# Minibinder designs against a MerR family transcriptional regulator

The target is a MerR family transcriptional regulator from Bacillota.

Target sequence: MRVKQVAENLGISEHTIRYYDKAGLFPFVARDDNGYRDFSEDDLFWIEFIKCMRQTHMPVSQLKEVAELYDQGSATKSQRQAIFARHKENLLHQKALIEEGLATLENKFKILENE

Starting binder, 84 residues: SDDEKIKEIVKALRPYMSDSQLKRLERRLKSNPKLRKAFIDAAEESDDPSEKAFLLMFLYVEALFFGEFGFDGRRRRRRRRRRQ

A model of the two together, with the target as the first chain:
């Protein structure tokens, strides 16, 4: 499957896929005889994972590290888990700050209503 | 039942995955009891829909590389060596 077909399947731009490739996120994706990427159905799952992590602001450099750890094999499990656990903690912290901000804002609306 | 729990897993992932990939995952969960149990257990660790979805995505990527999918460049090289 070529980049154009992947983009159509996943609803992301060809530019974004090419950027991910240049950034080193596809070390395990096969190439054809001409050197072009030949994405499998399993590779589409990986790209969907990248898309989700980017939406939660995981840096591309961290995703490169994760891709390299997967390419090294199962022995890197603890290192992969540490990266994702740290990202989850960051997300939970951001969620708590947003909830505190919403509560503060809602209390201000109650005060203004007494005017 | 496991069938109901599989449908809940697919529902949780639907905002994040294409329909074709969700059907492929559902088929694999139905045919692989070990993979199915791992996904069900992970889905039951959180009641928050967003947290559940991200946990299932992490497990899915792990299964992609090291589960029965067999998508590991080193495993492919080892399989060729074993044929010798």
């Amino acid at each position: 499957m070529r980049v154009k077909q992947v983009a159509e399947n996943l609803g992301i731009s060809e530019h974004t896929i090419r950027y991910y490739d240049k950034a080193g996120l596809f070390p395990f994706v096969a190439r054809d005889d001409n050197g072009y990427r030949d994405f499998s159905e399993d590779d589409l799952f990986w790209i969907e994972f990248i898309k989700c992590m980017r939406q939660t602001h995981m840096p591309v450099s961290q995703l490169k590290e994760v891709a390299e750890l997967y390419d090294q094999g199962s022995a890197t499990k603890s290192q992969r888990q540490a990266i994702f656990a740290r990202h989850k903690e960051n997300l939970l912290h951001q969620k708590a700050l947003i909830e505190e901000g919403l509560a503060t804002l809602e209390n201000k609306f109650k005060i203004l209503e007494n005017e | 039942s496991d069938d109901e729990k599989i449908k809940e897993i697919v529902k949780a992932l639907r905002p994040y995955m294409s329909d074709s990939q969700l059907k492929r995952l559902e088929r694999r969960l139905k045919s692989n009891p070990k993979l199915r149990k791992a996904f069900i257990d992970a889905a039951e660790e959180s009641d928050d829909p967003s947290e559940k979805a991200f946990l299932l995505m992490f497990l899915y990527v792990e299964a992609l590389f090291f589960g029965e999918f067999g998508f590991d460049g080193r495993r492919r090289r080892r399989r060729r060596r074993r044929r010798q």

All structures and binding outcomes here are computed predictions, with no measurements behind them.

## Helix 4 and helix 2 of the binder

The first design makes two substitutions, V61L and F66T, and predicted binding improves over the start. In binder helix 4, V61 lies against target W46, F49 and Y70, and the longer leucine also reaches F45. Threonine gives up F66's contacts with target Y70, G73, S74 and R80, and the pose shifts. Neither substitution can be credited from this design alone. Both carry forward as the current lead.

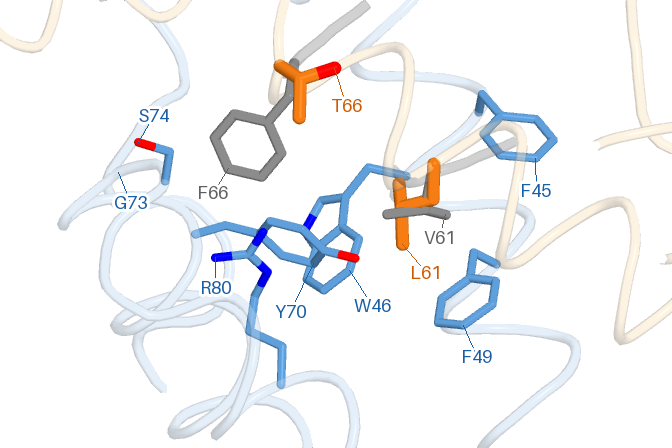
V61L and F66T near target F45, W46, F49, Y70 and R80, with old side chains gray, new ones orange and target residues blue. The close-ups each come from a single predicted structure, whose polar contacts are dashed; the description keeps to bonds found in a majority of the models.

L61H in the binder is expected to lower affinity sharply. Leucine sits among target F45, W46, F49 and Y70, whereas histidine yields no reliable pose. Burying its polar ring in this aromatic patch is probably costly.

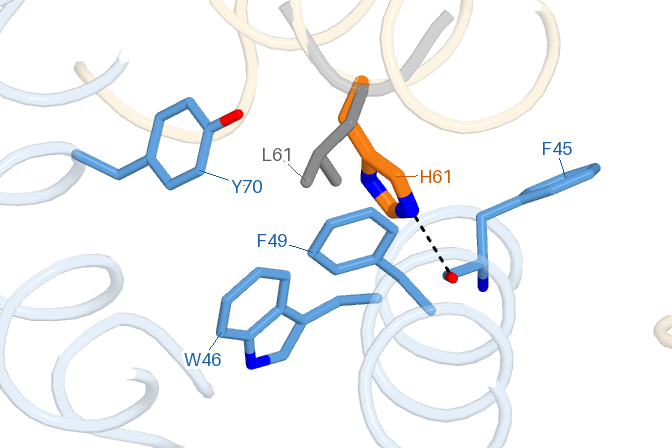
L61H with target F45, W46, F49 and Y70.

The predicted consequence of Q21T is stronger binding. In binder helix 2, glutamine touches target E41 and hydrogen-bonds to its backbone. Threonine instead rests on target F45 and hydrogen-bonds to E48, a pairing that suits its methyl and hydroxyl groups. Binder S18 also switches its hydrogen bonding from target E41 to E48. This design becomes the current lead.

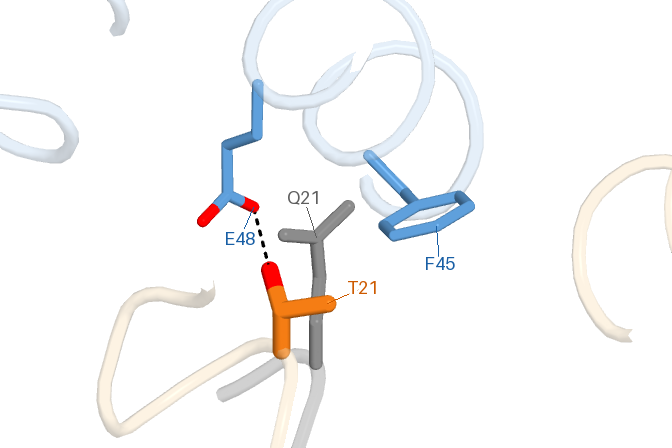
Q21T with target F45 and E48, the old binder overlaid on the new pose.

One would expect the L64P variant to bind much more weakly than the current lead. Leucine in helix 4 covers target D42 and F45, while proline only grazes D42. The pose shifts, and the salt bridge from binder R24 to target D42 goes. Proline may both distort the helix and leave F45 less covered.

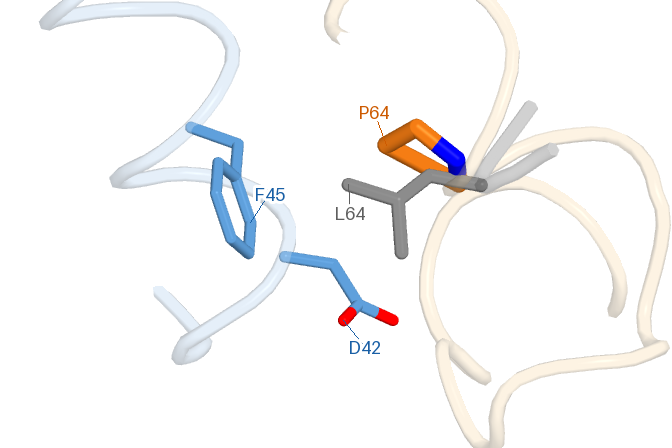
L64P with target D42 and F45.

Compared with the current lead, the binder carrying L61V shows a predicted loss of affinity. Valine touches the same target aromatics, but elsewhere binder M57 leaves target F45, T66 leaves Y70, and R24 loses its salt bridge. This reversal suggests that leucine contributed to the first design's gain.

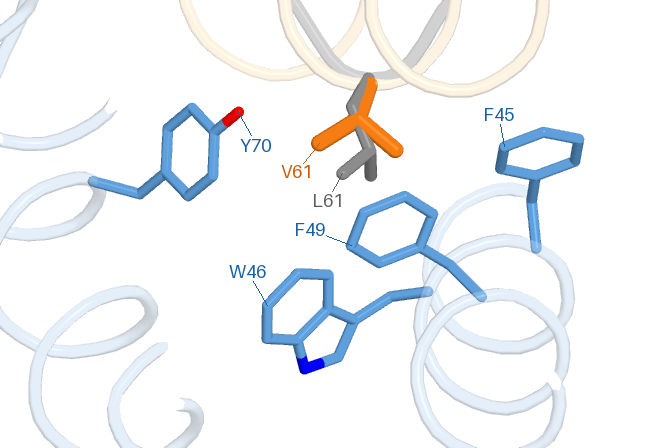
L61V with target F45, W46, F49 and Y70.

The T66F variant is predicted to bind about as well as the current lead. Threonine now touches target Y70, and phenylalanine adds G73, S74 and R80, though binder E62 stops packing against Y70. The extra coverage brings no evident benefit, so T66 stays.

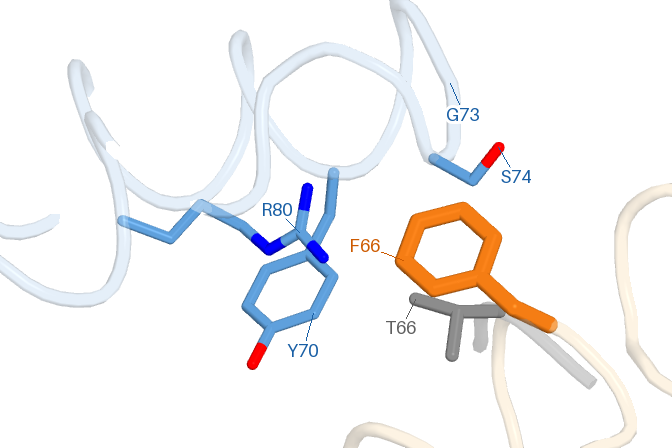
T66F with target Y70, G73, S74 and R80.

## Binder loops and their neighbors

For substitution E68M, the predicted binding call is weakened. Glutamate in the loop after helix 4 forms a salt bridge with target K77, while neutral methionine finds no lasting partner. Binder F65 and T66 also lose contact with target W46 and Y70, respectively. The missing charge pair may contribute.

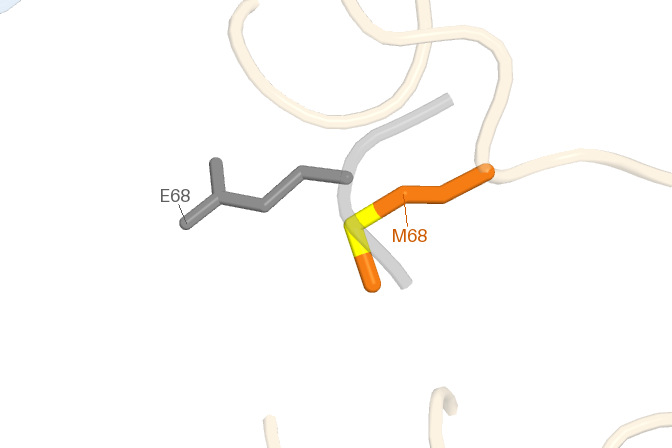
E68M, the old binder overlaid on the new pose, with no target residue near enough to draw.

S18R and F58Y together are expected to leave affinity intact. In the loop before helix 2, arginine loses serine's side-chain hydrogen bond to target E48 but keeps the backbone one. It also lies against target L10 and E48 and forms a salt bridge with E41. Tyrosine at 58 meets target F84 as phenylalanine does. Neither substitution is kept.

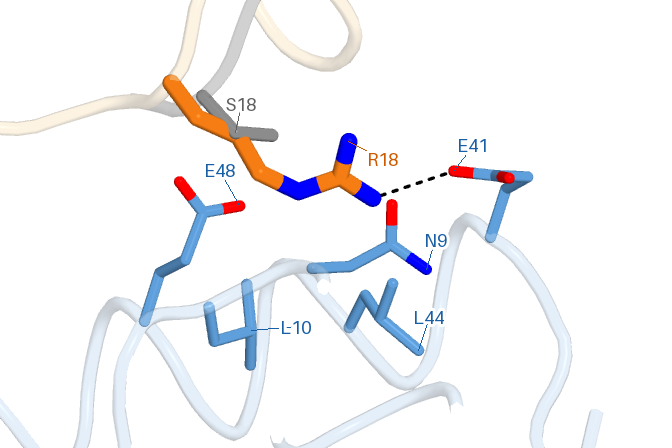
S18R with target N9, L10, E41, L44 and E48.

The modelled consequence of Y16F is preserved binding. Either ring in this binder loop rests on target C52, so the hydroxyl appears dispensable. The current lead keeps Y16.

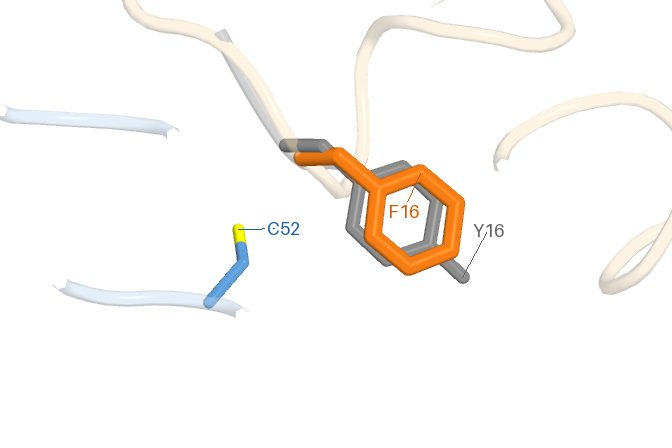
Y16F with target C52.

One would expect the variant with S18W and E51W to bind far more weakly. W18 touches target M1, N9 and L44, but the hydrogen bonds from binder positions 18 and 21 to target E48 disappear. In helix 4, W51 trades a salt bridge with target K88 for packing against K88, L91 and L92. The added surface apparently cannot replace the polar contacts, though either substitution could be responsible.

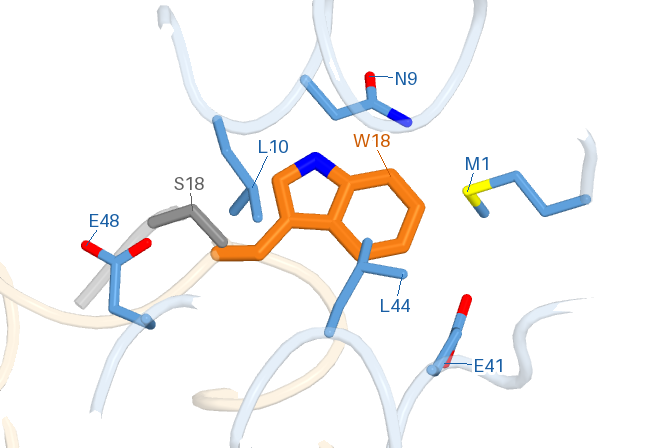
S18W with target M1, N9, L10, E41, L44 and E48.

## Along the binder helices

Relative to the current lead, the binder carrying L64K shows a large predicted loss of affinity. Lysine touches target D42 without forming a salt bridge, F45 is no longer reached, and the pose shifts. Proline also loses F45, suggesting that this position needs nonpolar coverage of the ring despite the nearby acid.

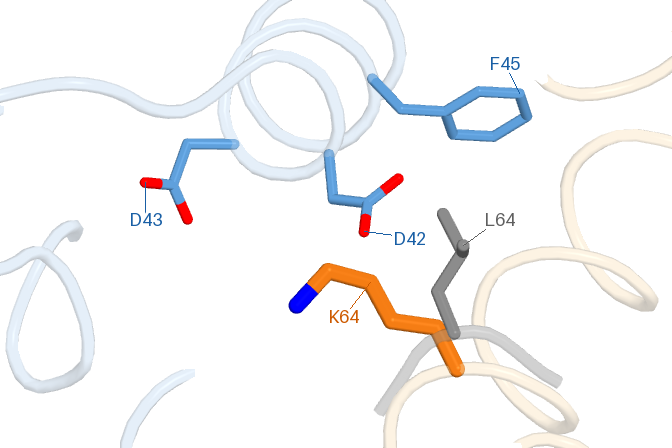
L64K with target D42, D43 and F45.

The S20I variant is predicted to bind better. Serine in helix 2 has no persistent partner, whereas isoleucine fits against target N9, E41 and L44, and binder T21 now reaches L44 too. This added packing plausibly outweighs the contacts that binder F65 and T66 lose with target W46 and Y70. The design becomes the current lead.

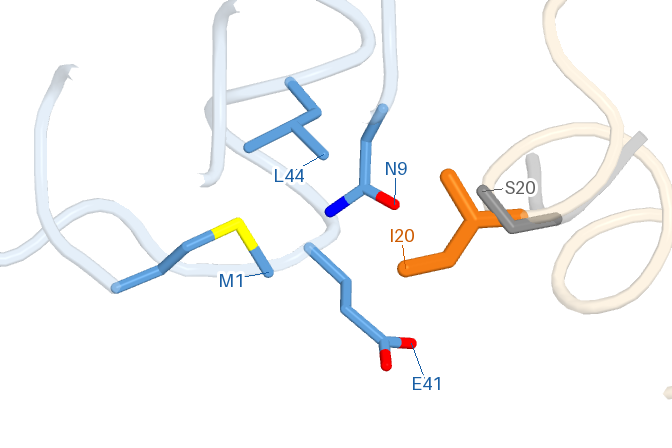
S20I with target M1, N9, E41 and L44.

For substitution E62R, the predicted binding call is greatly weakened. Glutamate in helix 4 lies against target Y70, hydrogen-bonds to it and forms a salt bridge with R80. With arginine, no dependable pose emerges, plausibly because a positive charge now faces target R80.

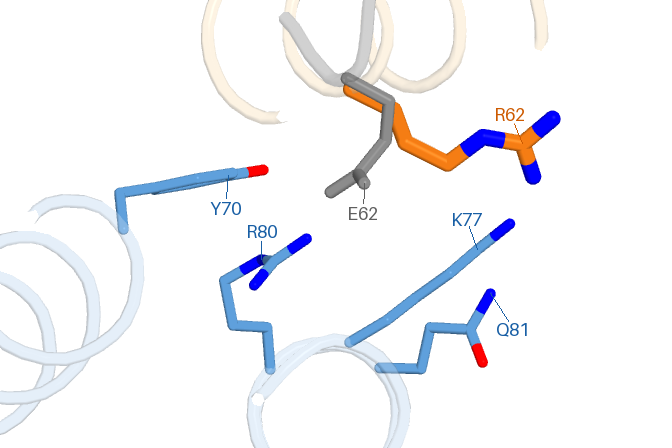
E62R overlaid on the earlier design's pose, with target Y70, K77, R80 and Q81.

F54M in the binder is expected to leave affinity unchanged. Both side chains touch target M53 from helix 4, so a flexible nonpolar group seems to serve as well as a ring. F54 stays.

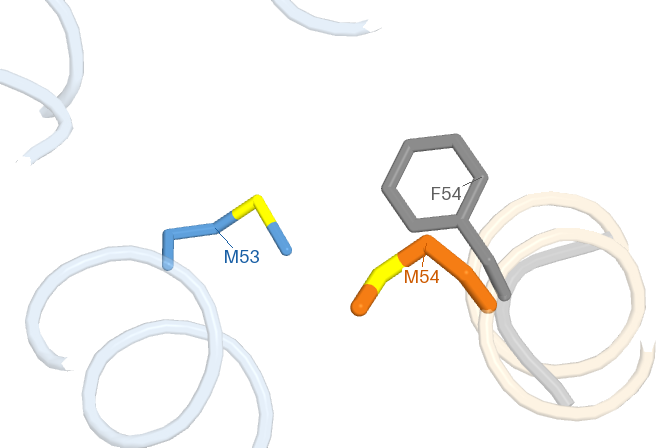
F54M with target M53.

## The binder's periphery and central face

The predicted consequence of D72P is preserved binding. Neither residue in this binder loop holds a target contact, which may explain the tolerance. The salt bridge from binder E68 to target K77, absent in the current lead, reappears without evident gain. D72 stays.

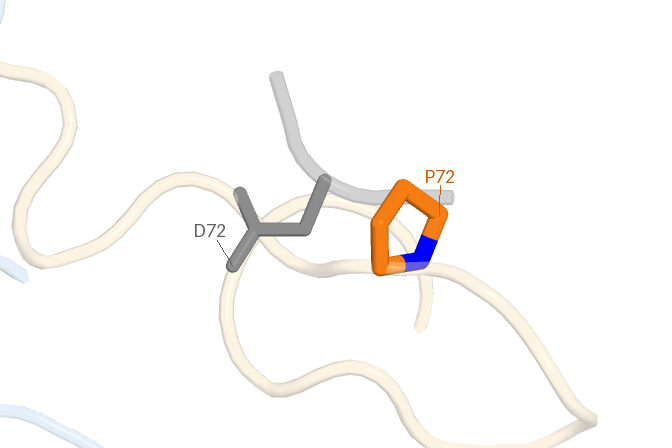
D72P, with no target residue near enough to draw.

One would expect the K37E variant to bind about as tightly as the current lead. This helix 3 position makes no stable target contact with either charge, and the substitution is not kept.

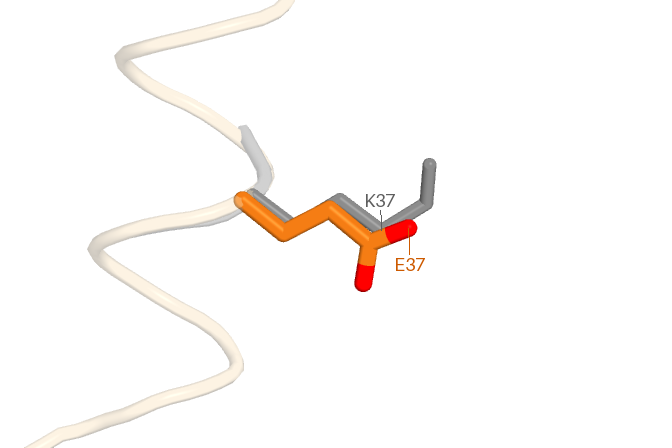
K37E, with no target residue near enough to draw.

Against the current lead, the binder carrying L61N and E62A shows a steep predicted loss of affinity. No trustworthy pose is found. Asparagine puts a polar amide where leucine meets the target's aromatics, and alanine cannot reproduce glutamate's bonds to target Y70 and R80. Either could account for the loss.

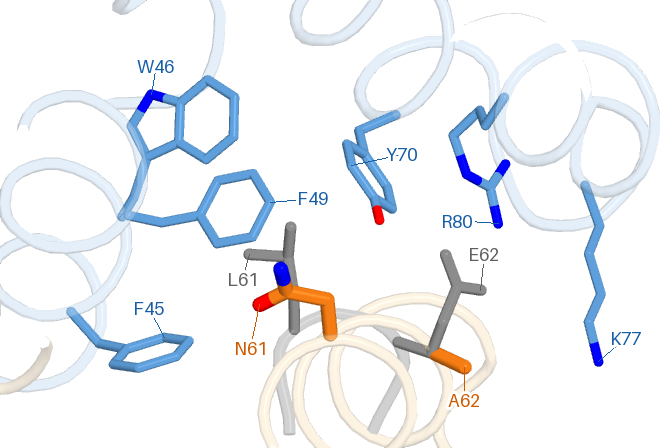
L61N and E62A overlaid on the earlier design's pose, with target F45, W46, F49, Y70, K77 and R80.

The R74P variant is predicted to bind about equally well. Arginine in helix 5 touches target D42, hydrogen-bonds to its backbone and forms a salt bridge with D43. Proline simply rests against target F28 and D42, so those polar bonds seem replaceable. R74 stays.

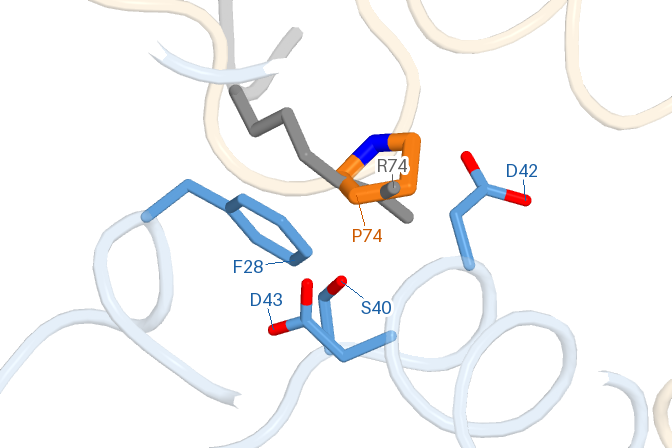
R74P with target F28, S40, D42 and D43, the old binder overlaid on the new pose.

For substitution L61A, the predicted binding call is about unchanged. Alanine only brushes target F45 and Y70, losing most of leucine's packing, while binder F65 regains target W46. The contacts do not explain why alanine is tolerated when valine scores as weaker, although the surrounding sequence differs by S20I. L61 stays.

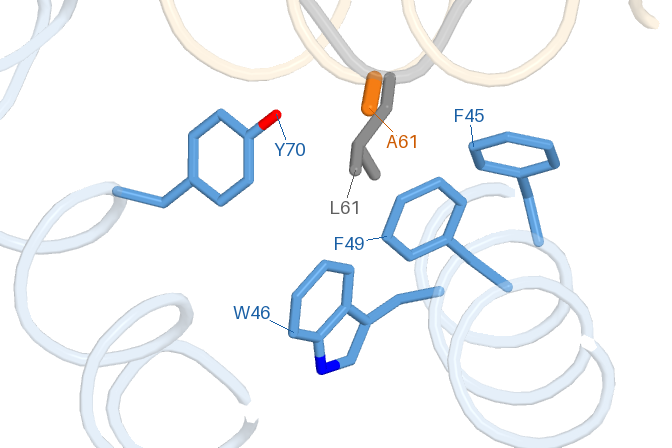
L61A with target F45, W46, F49 and Y70.

## The complex and the target's preferences

The best design overall carries S20I, Q21T, V61L and F66T. It is predicted to bind far better than the start, with a confidently modelled interface.

Final sequence: SDDEKIKEIVKALRPYMSDITLKRLERRLKSNPKLRKAFIDAAEESDDPSEKAFLLMFLYLEALFTGEFGFDGRRRRRRRRRRQ

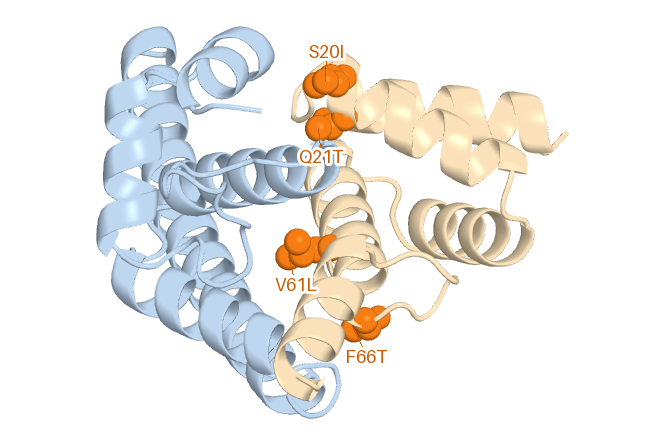
The final complex, with the target pale blue, the binder pale orange and side chains that differ from the start as orange spheres.

The predictions favor a nonpolar face on binder helix 4 against target F45, W46, F49 and Y70. Leucine suits positions 61 and 64, supported by M57, Y60 and F65, whose roles rest on modelled contacts alone. Size is not a simple guide at 61, where alanine is tolerated but valine is disfavored. Beside this face, the predictions favor glutamate at 62 for target Y70 and R80 and, less decisively, at 68 near target K77.

On helix 2, they favor isoleucine at 20 against target L44 and threonine at 21 between target F45 and E48, with the backbone of binder residue 18 also bonding to E48. Binder positions 16, 37, 54, 66, 72 and 74 tolerate the alternatives tried.

The predictions argue against histidine at 61, arginine at 62, and proline or lysine at 64. They also disfavor the pairs L61N with E62A and S18W with E51W, whose individual effects remain unresolved.